An arginine sits on a strand of our target, a peptidyl-prolyl cis-trans isomerase from the Bacteroidota/Chlorobiota group, with a phenylalanine and a methionine close by. We approach this site with a 63-residue minibinder. Nobody has measured binding here; every structure and every outcome comes from computational prediction.

Here is the target: MKAQPEFEMVTSHGTMKIRLYDKTPQHRDNFVKLVEEKFYDGLRFHRVIDGFMIQGGDPYTKDTSLVAKWGTGGPGYTVPAEFVSEYHHKKGAIAAARLGDMANPRRASSGSQFYIVQNERTCAQLDGGYTVYGEVFDGLEVIDRIAAVPTDRRDCPYEDVMIISVRQIGLPEAEVADEPADSTQATDTTSRP

And here is the starting binder: MLLSYEEREERLDELIEKQGANPVEIFLFRRLFEKSEEESDEAGQEVVDYLEENGSNWPNMKI

The two are predicted to dock like this:
């Protein structure tokens, strides 16, 4: 898989379109897998900080009775770090959350938790220490809208910010491209009895 | 035992330095501490106690 896959993330606060980078293939392929499993559907952004970033992807956040555990969950595995020097925490960058350096000296990524950069100045110092594996290329204003919601002392939104669905878009039509364009259009429709 | 605000702040600084927290972890710990102190002395104390027991494995900073 060489493509930079694209996704539509529909949230309760707006829709974002996401592209994943080809130089972070383990993070890319893991995200594709999780989307195919509908892993992100129904999860919440559990931590949003105006002037910084918005964070989600914890499976515990599907269950509001587990709010005390929000931020601690994942899919049961980590992804090895993929630091690419040209990938930066620019506005709209998507990066993997992880444990701090003492508990995680190899800086391995959460298998599912991610954050989206709102403010590149406050996030710039994360370059080289967190894996950046994609970007929001449409709907950047949704990041600002989400970051600005009222939050509790743990920066958790008082009113849920839900990921309604994530689906891959712009899929290659390689199997359709094997069919000649002129073979599919008129012959079948004109042969109706 | 409930520390004074100044004692909690000093203890927080010591724990952050001892654990070698990166600038983002420092920002997030201080933010949590300040917002908790706005709620109550007890909430601020909970932050310091948690960091002492768990280090930088704070739930909102990790997976």
């Amino acid at each position: 898989m060489k493509a930079q896959p694209e996704f539509e993330m529909v949230t309760s606060h707006g829709t974002m379109k996401i592209r994943l980078y080809d130089k972070t293939p383990q993070h890319r392929d893991n995200f594709v897998k999780l989307v195919e499993e509908k892993f992100y559907d129904g999860l919440r952004f559990h931590r949003v900080i105006d002037g910084f970033m918005i964070q989600g992807g914890d499976p515990y956040t599907k269950d509001t009775s587990l709010v005390a555990k929000w931020g601690t969950g994942g899919p049961g595995y980590t992804v090895p770090a993929e630091f690419v020097s040209e990938y930066h925490h620019k506005k709209g960058a998507i990066a993997a959350a992880r444990l701090g350096d003492m508990a995680n000296p190899r800086r391995a990524s959460s298998g599912s938790q991610f954050y989206i950069v709102q403010n590149e100045r406050t996030c710039a110092q994360l370059d080289g220490g967190y894996t950046v594996y994609g970007e929001v290329f449409d709907g950047l204003e949704v990041i600002d809208r989400i970051a600005a919601v009222p939050t509790d002392r743990r920066d958790c939104p008082y009113e849920d910010v839900m990921i309604i669905s994530v689906r891959q878009i712009g899929l290659p039509e390689a199997e359709v491209a094997d069919e000649p364009a002129d073979s599919t259009q008129a012959t079948d429709t004109t042969s109706r009895p | 035992m409930l520390l004074s605000y100044e004692e909690r702040e000093e203890r927080l600084d010591e724990l952050i330095e001892k654990q070698g927290a990166n600038p983002v972890e420092i920002f997030l710990f201080r933010r949590l501490f300040e917002k908790s102190e706005e709620e109550s002395d007890e909430a601020g104390q909970e932050v310091v106690d948690y960091l002492e027991e768990n280090g930088s494995n704070w739930p909102n900073m990790k997976i």

That arginine is the target's R47. The binder's second helix runs past it, from target F52 and L126 to a charged target loop spanning T151 to D155. The third helix and the tail also make contact. Each trial alters the best design so far, which we call the template.

## Trial 1: Two basic residues

We begin with R31V/K35E, which is predicted to destabilize the complex severely. In the template, both second-helix residues form salt bridges with target D155, and K35 also hydrogen bonds to target T151 and the backbone of D152. Valine removes one positive charge and glutamate reverses the other, probably repelling the aspartate. The variant cannot be placed reliably.

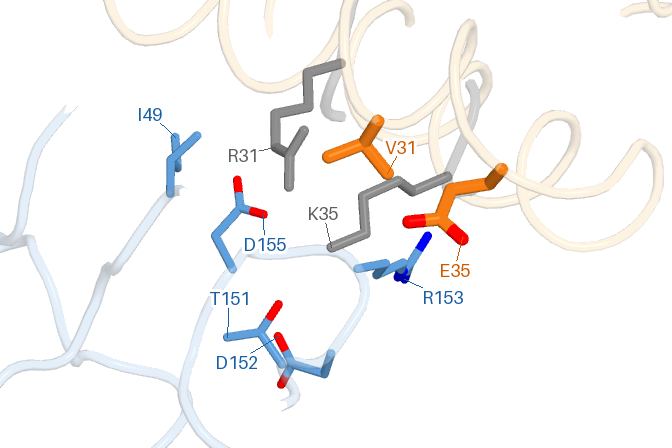
R31V/K35E, laid onto the template's pose near target I49 and D155, with old side chains gray, new ones orange and target residues blue. Each close-up shows one of several predicted models, with close polar atoms joined by dashes; the discussion ignores those that don't recur across predictions.

## Trial 2: A leucine and a proline

With L32E/P59K, the binder is far less likely to bind, by the model. Its helical L32 rests against target R154, and its tail residue P59 against target T72. No dependable arrangement emerges once both are charged. Lost nonpolar packing or a floppier tail could be responsible.

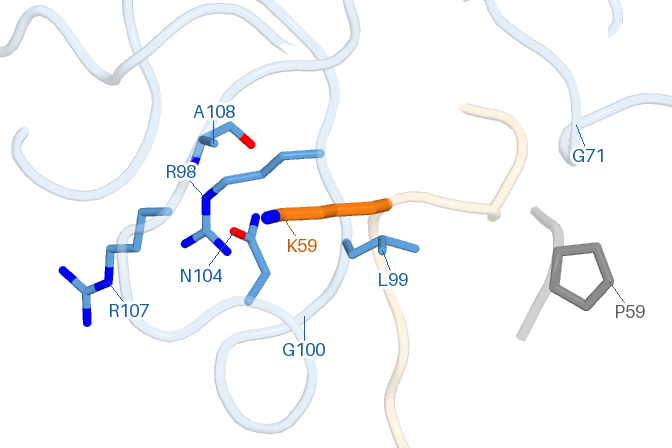
P59K, laid onto the template's pose near target G71, R98 and L99.

## Trial 3: The middle of the second helix

L28D/L32W is predicted to destabilize the complex. The two leucines lie against target R47 and R154, respectively. In principle an aspartate can pair with arginine and a tryptophan can stack on it, but the prediction is too uncertain to show either. The starting design remains our template.

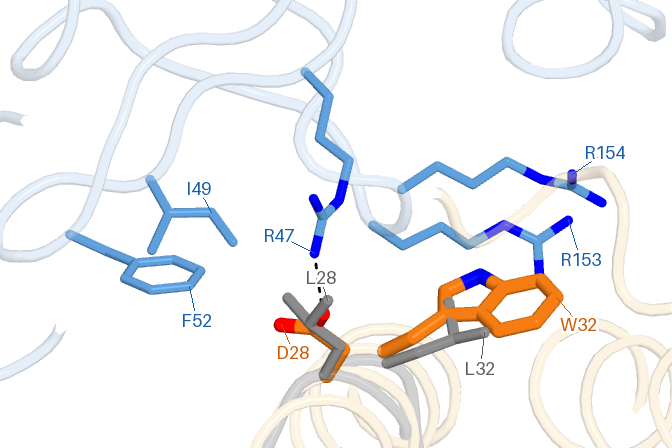
L28D/L32W beside target R47, F52 and R154.

## Trial 4: Polar residues in the tail

N60Q/K62T is predicted to stabilize the complex. Binder position 60 keeps its backbone hydrogen bond to target R47 but gives up one to the backbone of target R154. Position 62 trades packing against target L99 for its own backbone bond to R47. Elsewhere, binder I63 gains target M53, while K35 loses its bond to target T151. The tail seems to seat better, and we carry both substitutions forward.

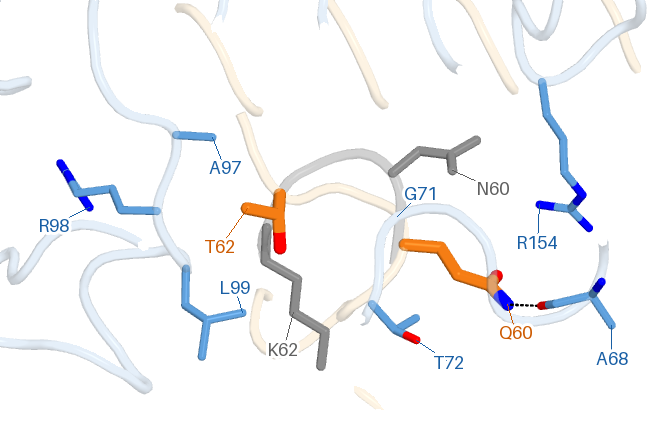
N60Q/K62T among target T72, R98, L99 and R154.

## Trial 5: Positions 57 and 62

Next comes N57V/T62Q, which leaves predicted stability about the same. Binder N57 only grazes target A103, and valine finds no lasting partner. Q62 keeps the backbone bond to target R47, adds hydrogen bonds to target Q55, G71 and S110, and packs more widely. Those extra contacts bring no clear benefit, perhaps because burying a polar group has a cost. We keep the template.

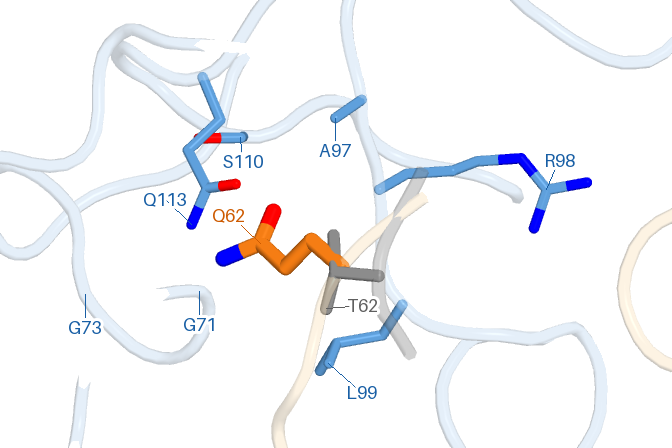
T62Q with target G71, R98, S110 and Q113.

## Trial 6: Across two helices

The model finds L28E/R31A/A43Y much less likely to bind. In the template, L28 covers target R47 and F52, R31 meets target I49 and D155, and A43, on the third helix, just brushes target R153. The variant has no trustworthy placement. Removing hydrophobic packing and a salt bridge together is a plausible cause, though the bulky tyrosine may contribute.

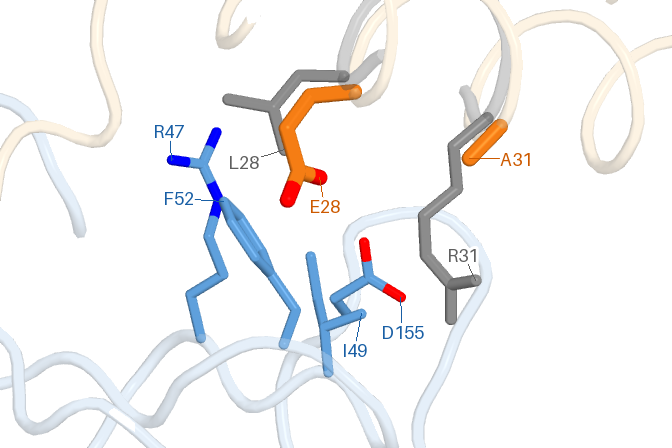
L28E/R31A, laid onto the template's pose by target R47, I49, F52 and D155.

## Trial 7: Helices and terminus

A large predicted destabilization follows L32A/E46M/I63V. Binder L32 contacts target R154, E46 forms a salt bridge from the third helix to target R153, and the terminal I63 nestles among target F52, M53, Y115 and Y130. Two side chains shrink and a charge disappears. With no convincing pose for the variant, we cannot apportion the damage.

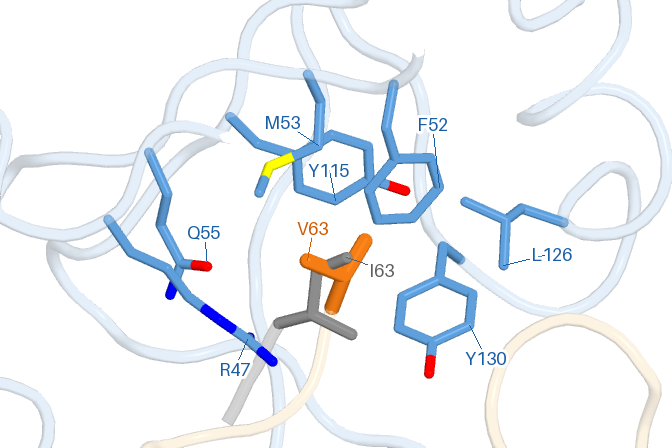
I63V amid target F52, M53, Y115 and Y130.

## Trial 8: The edges of the interface

P23V/N57R is about as likely to bind as the template, by the model. At the start of the second helix, valine leans on target Q125, which proline hardly reaches. In the tail, arginine loses asparagine's faint touch on target A103, while binder M61 gains target R98 and L99. These edge positions appear tolerant, and the template stays.

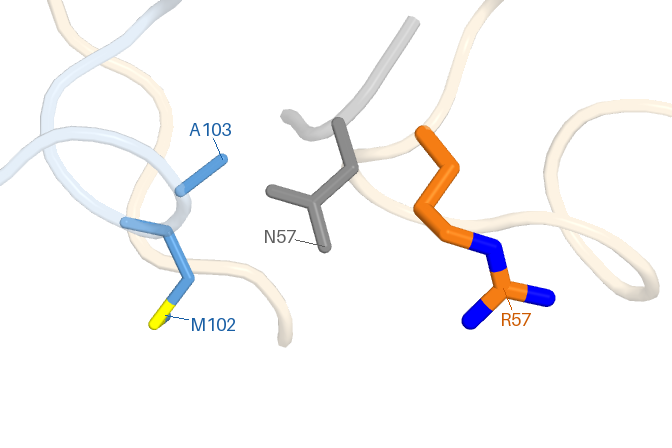
N57R near target M102 and A103.

## Trial 9: Valine, glycine and arginine

P23V/S36G/I63R makes binding less likely, by the model. V23 again meets target Q125, but glycine loses the hydrogen bond from binder S36 to target R153. R63 leaves the hydrophobic pocket for target A68 and T72, close to the like charge of target R154, and the binder shifts. Since P23V was tolerated before, suspicion falls on the other two substitutions.

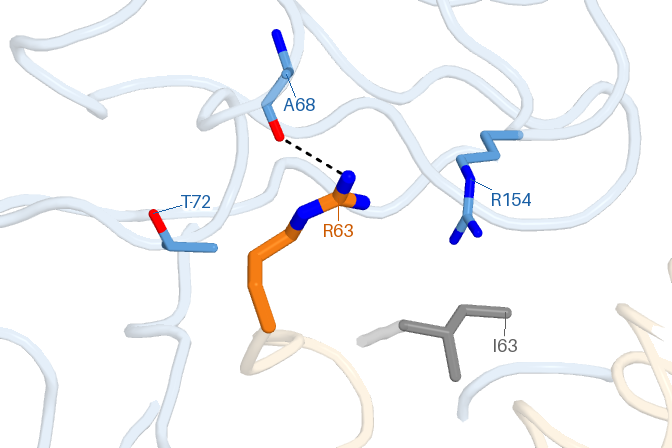
I63R near target A68, T72 and R154, with the old binder laid onto the new pose.

## Trial 10: Two loops and a helix

For N22Y/R31A/N57V, the prediction is a less stable complex. Tyrosine, just before the second helix, turns glancing contacts into packing against target Q125, L126 and Y130. But A31 loses arginine's hold on target I49 and D155, and V57 engages nothing steadily. The binder moves, and its L28 parts from target R47. The new packing apparently cannot repay these losses.

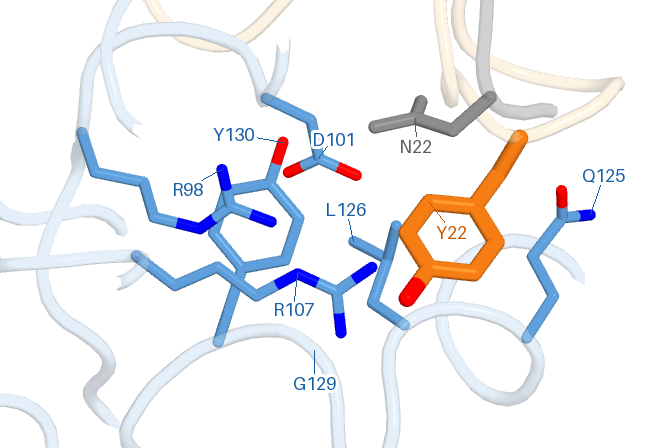
N22Y beside target Q125, L126 and Y130.

## Trial 11: Facing the charged loop

L32F/K35R makes binding more likely, by the model. Where leucine meets only target R154, phenylalanine spans R153 as well. R35 preserves lysine's contacts, including the salt bridge to target D155, and adds hydrogen bonds to the side chain and backbone of target T151. A flat ring suits arginine neighbours, and a guanidinium group can serve several acceptors, so either substitution may help. Both enter the template.

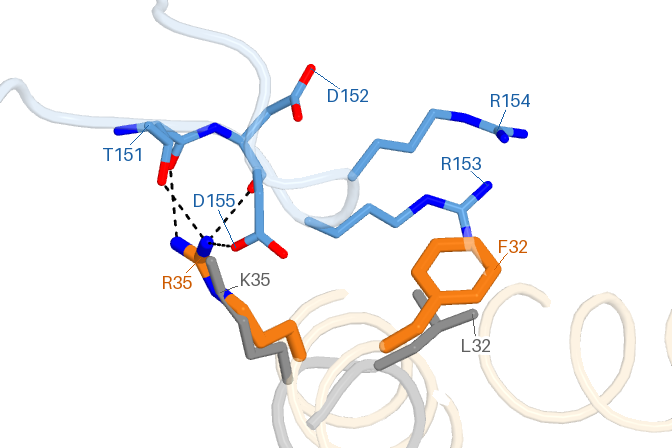
L32F/K35R against the target loop from T151 to D155.

## Trial 12: Around the target's phenylalanine

F27P/I63V is predicted to destabilize the complex greatly. Binder F27 lies against target F52; proline loses that contact and may distort the second helix. V63 still reaches F52, but lacks isoleucine's contacts with target M53, Y115, L126 and Y130 and its backbone bond to target R98. Both variants containing I63V fare badly, although neither tests it alone.

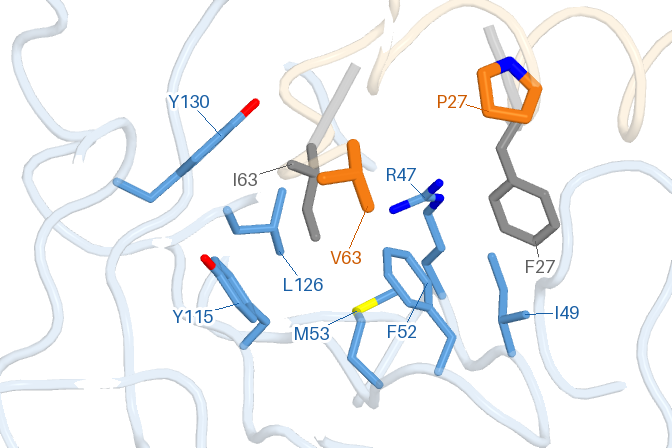
F27P/I63V around target F52, M53 and Y115.

## Trial 13: The third helix and the tail

With D41P/N57S/M61F, the model predicts a more stable complex. Binder position 41 has no steady target partner before or after, position 57 still skims target L99 and A103, and position 61 loses a faint touch on target R47. These contacts do not explain the gain. It may be indirect, since binder L28 now packs against target F52, and T62 against target L99. This becomes the template.

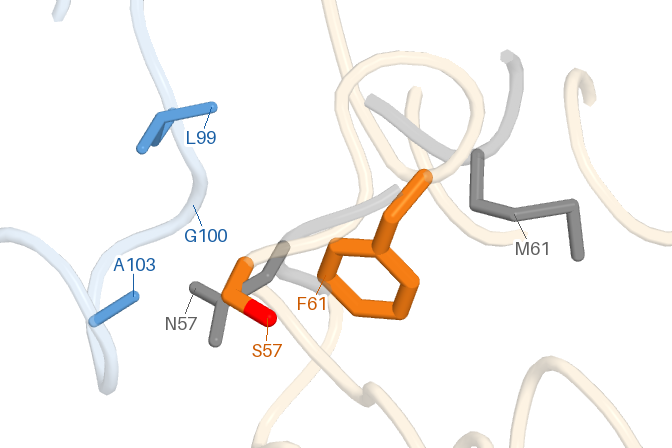
N57S/M61F near target L99, G100 and A103.

## Trial 14: Positions 28, 36 and 63

L28N/S36D/I63Y leaves the binder far less likely to bind, by the model, with no settled position on the target. Asparagine puts a polar group where leucine covers target R47 and F52. Aspartate replaces the serine that bonds to target R153, and tyrosine may be too large for the pocket isoleucine fills. Any of these could matter.

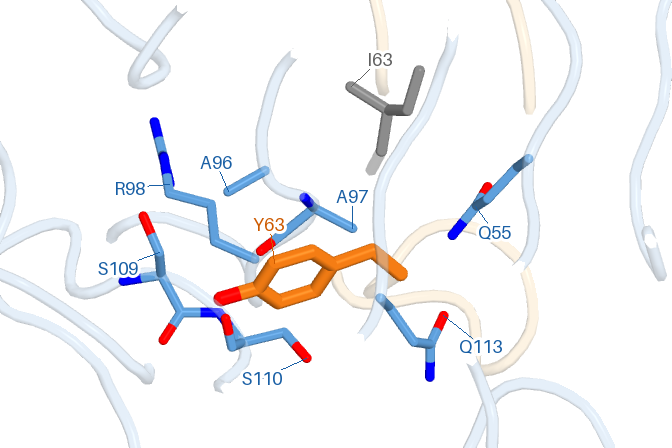
I63Y, laid onto the template's pose near target Q55, R98 and Q113.

## Trial 15: An amide and a hydroxyl

The pair Q19N/S56L is predicted to destabilize the complex. On the first helix, position 19 grazes target M102 either way. The tail's S56, however, bonds backbone to backbone with target G100 and also hydrogen bonds to the backbones of target M102 and A103. Leucine retains only a slight touch on M102, making that lost network the likelier explanation.

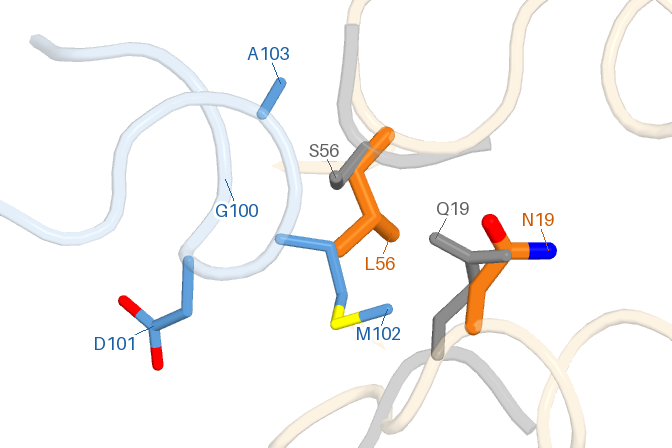
Q19N/S56L beside target G100, M102 and A103.

## Trial 16: Two peripheral charges

By the model, K18V/E25W is much less likely to bind. Binder K18, on the first helix, scarcely reaches target M102, and E25, on the second, only brushes target G100 and Y130. Neither replacement makes steady contact, so direct contacts say little about so large an effect. The tail may be disturbed, as it loses packing against target G71 and G100.

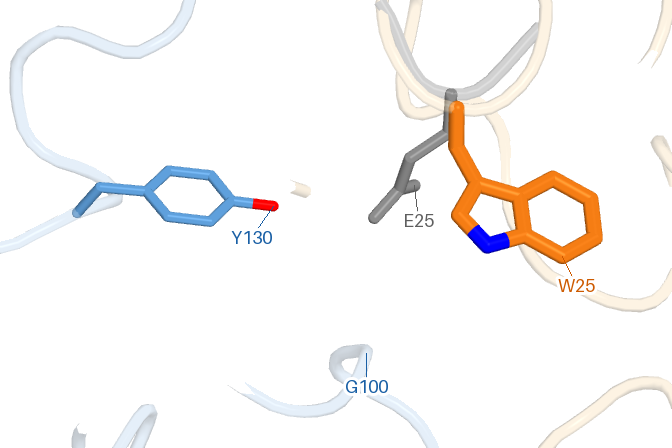
E25W with target G100 and Y130.

## Trial 17: An aspartate and a lysine

N22D/R35K lowers the predicted stability of the complex. Binder N22 lightly touches target Y130, whereas aspartate sits near the like charge of target D101. Lysine at 35 keeps the salt bridge to target D155 but drops arginine's bonds to target T151. Binder V24 and L28 also lose target F52. Repulsion and lost bonds may both contribute, and the template stands.

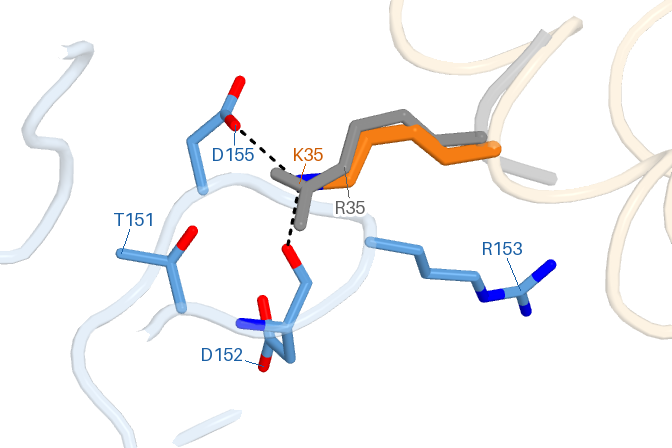
R35K facing target T151, D152, R153 and D155.

## What this target wants

The best design comes from trial 13. It carries L32F/K35R/D41P/N57S/N60Q/M61F/K62T and is far more likely to bind than the starting design, by the model.

Its sequence is: MLLSYEEREERLDELIEKQGANPVEIFLFRRFFERSEEESPEAGQEVVDYLEENGSSWPQFTI

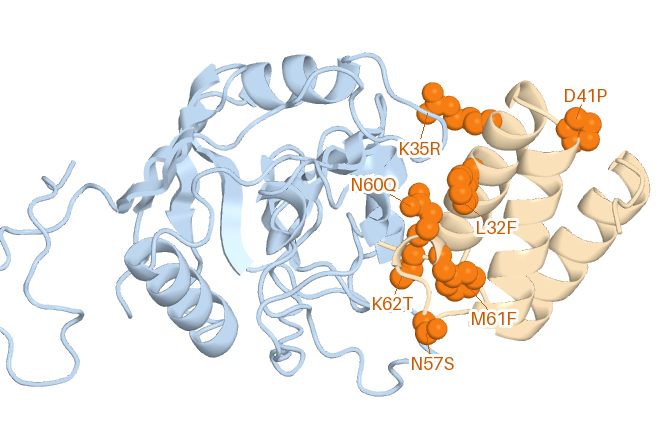
The whole final complex, with the target pale blue, the binder pale orange and side chains that differ from the start as orange spheres.

The predictions favor a helix with two kinds of surface. One is hydrophobic, with binder V24, F27 and L28 gathered on target F52. The other complements the charged loop: arginines at binder 31 and 35 pair with target D155, an aromatic ring at 32 lies against target R153 and R154, and binder S36, E39 and E46 give R153 polar and acidic partners.

In the tail, they favor a small hydrogen-bonding residue at 56, backbone bonds from 60 and 62 to target R47, and isoleucine at 63 in the pocket of target F52, M53, Y115 and Y130. Binder positions 23 and 57 appear more forgiving.

Because the substitutions come in groups, these individual preferences are inferences. With that caution, the predictions argue against polar residues at binder 28, proline at 27, losing positive charge at 31 or 35, resizing or charging 63, and placing like charges together. They also favor keeping binder K18 and E25, even though these hardly touch the target.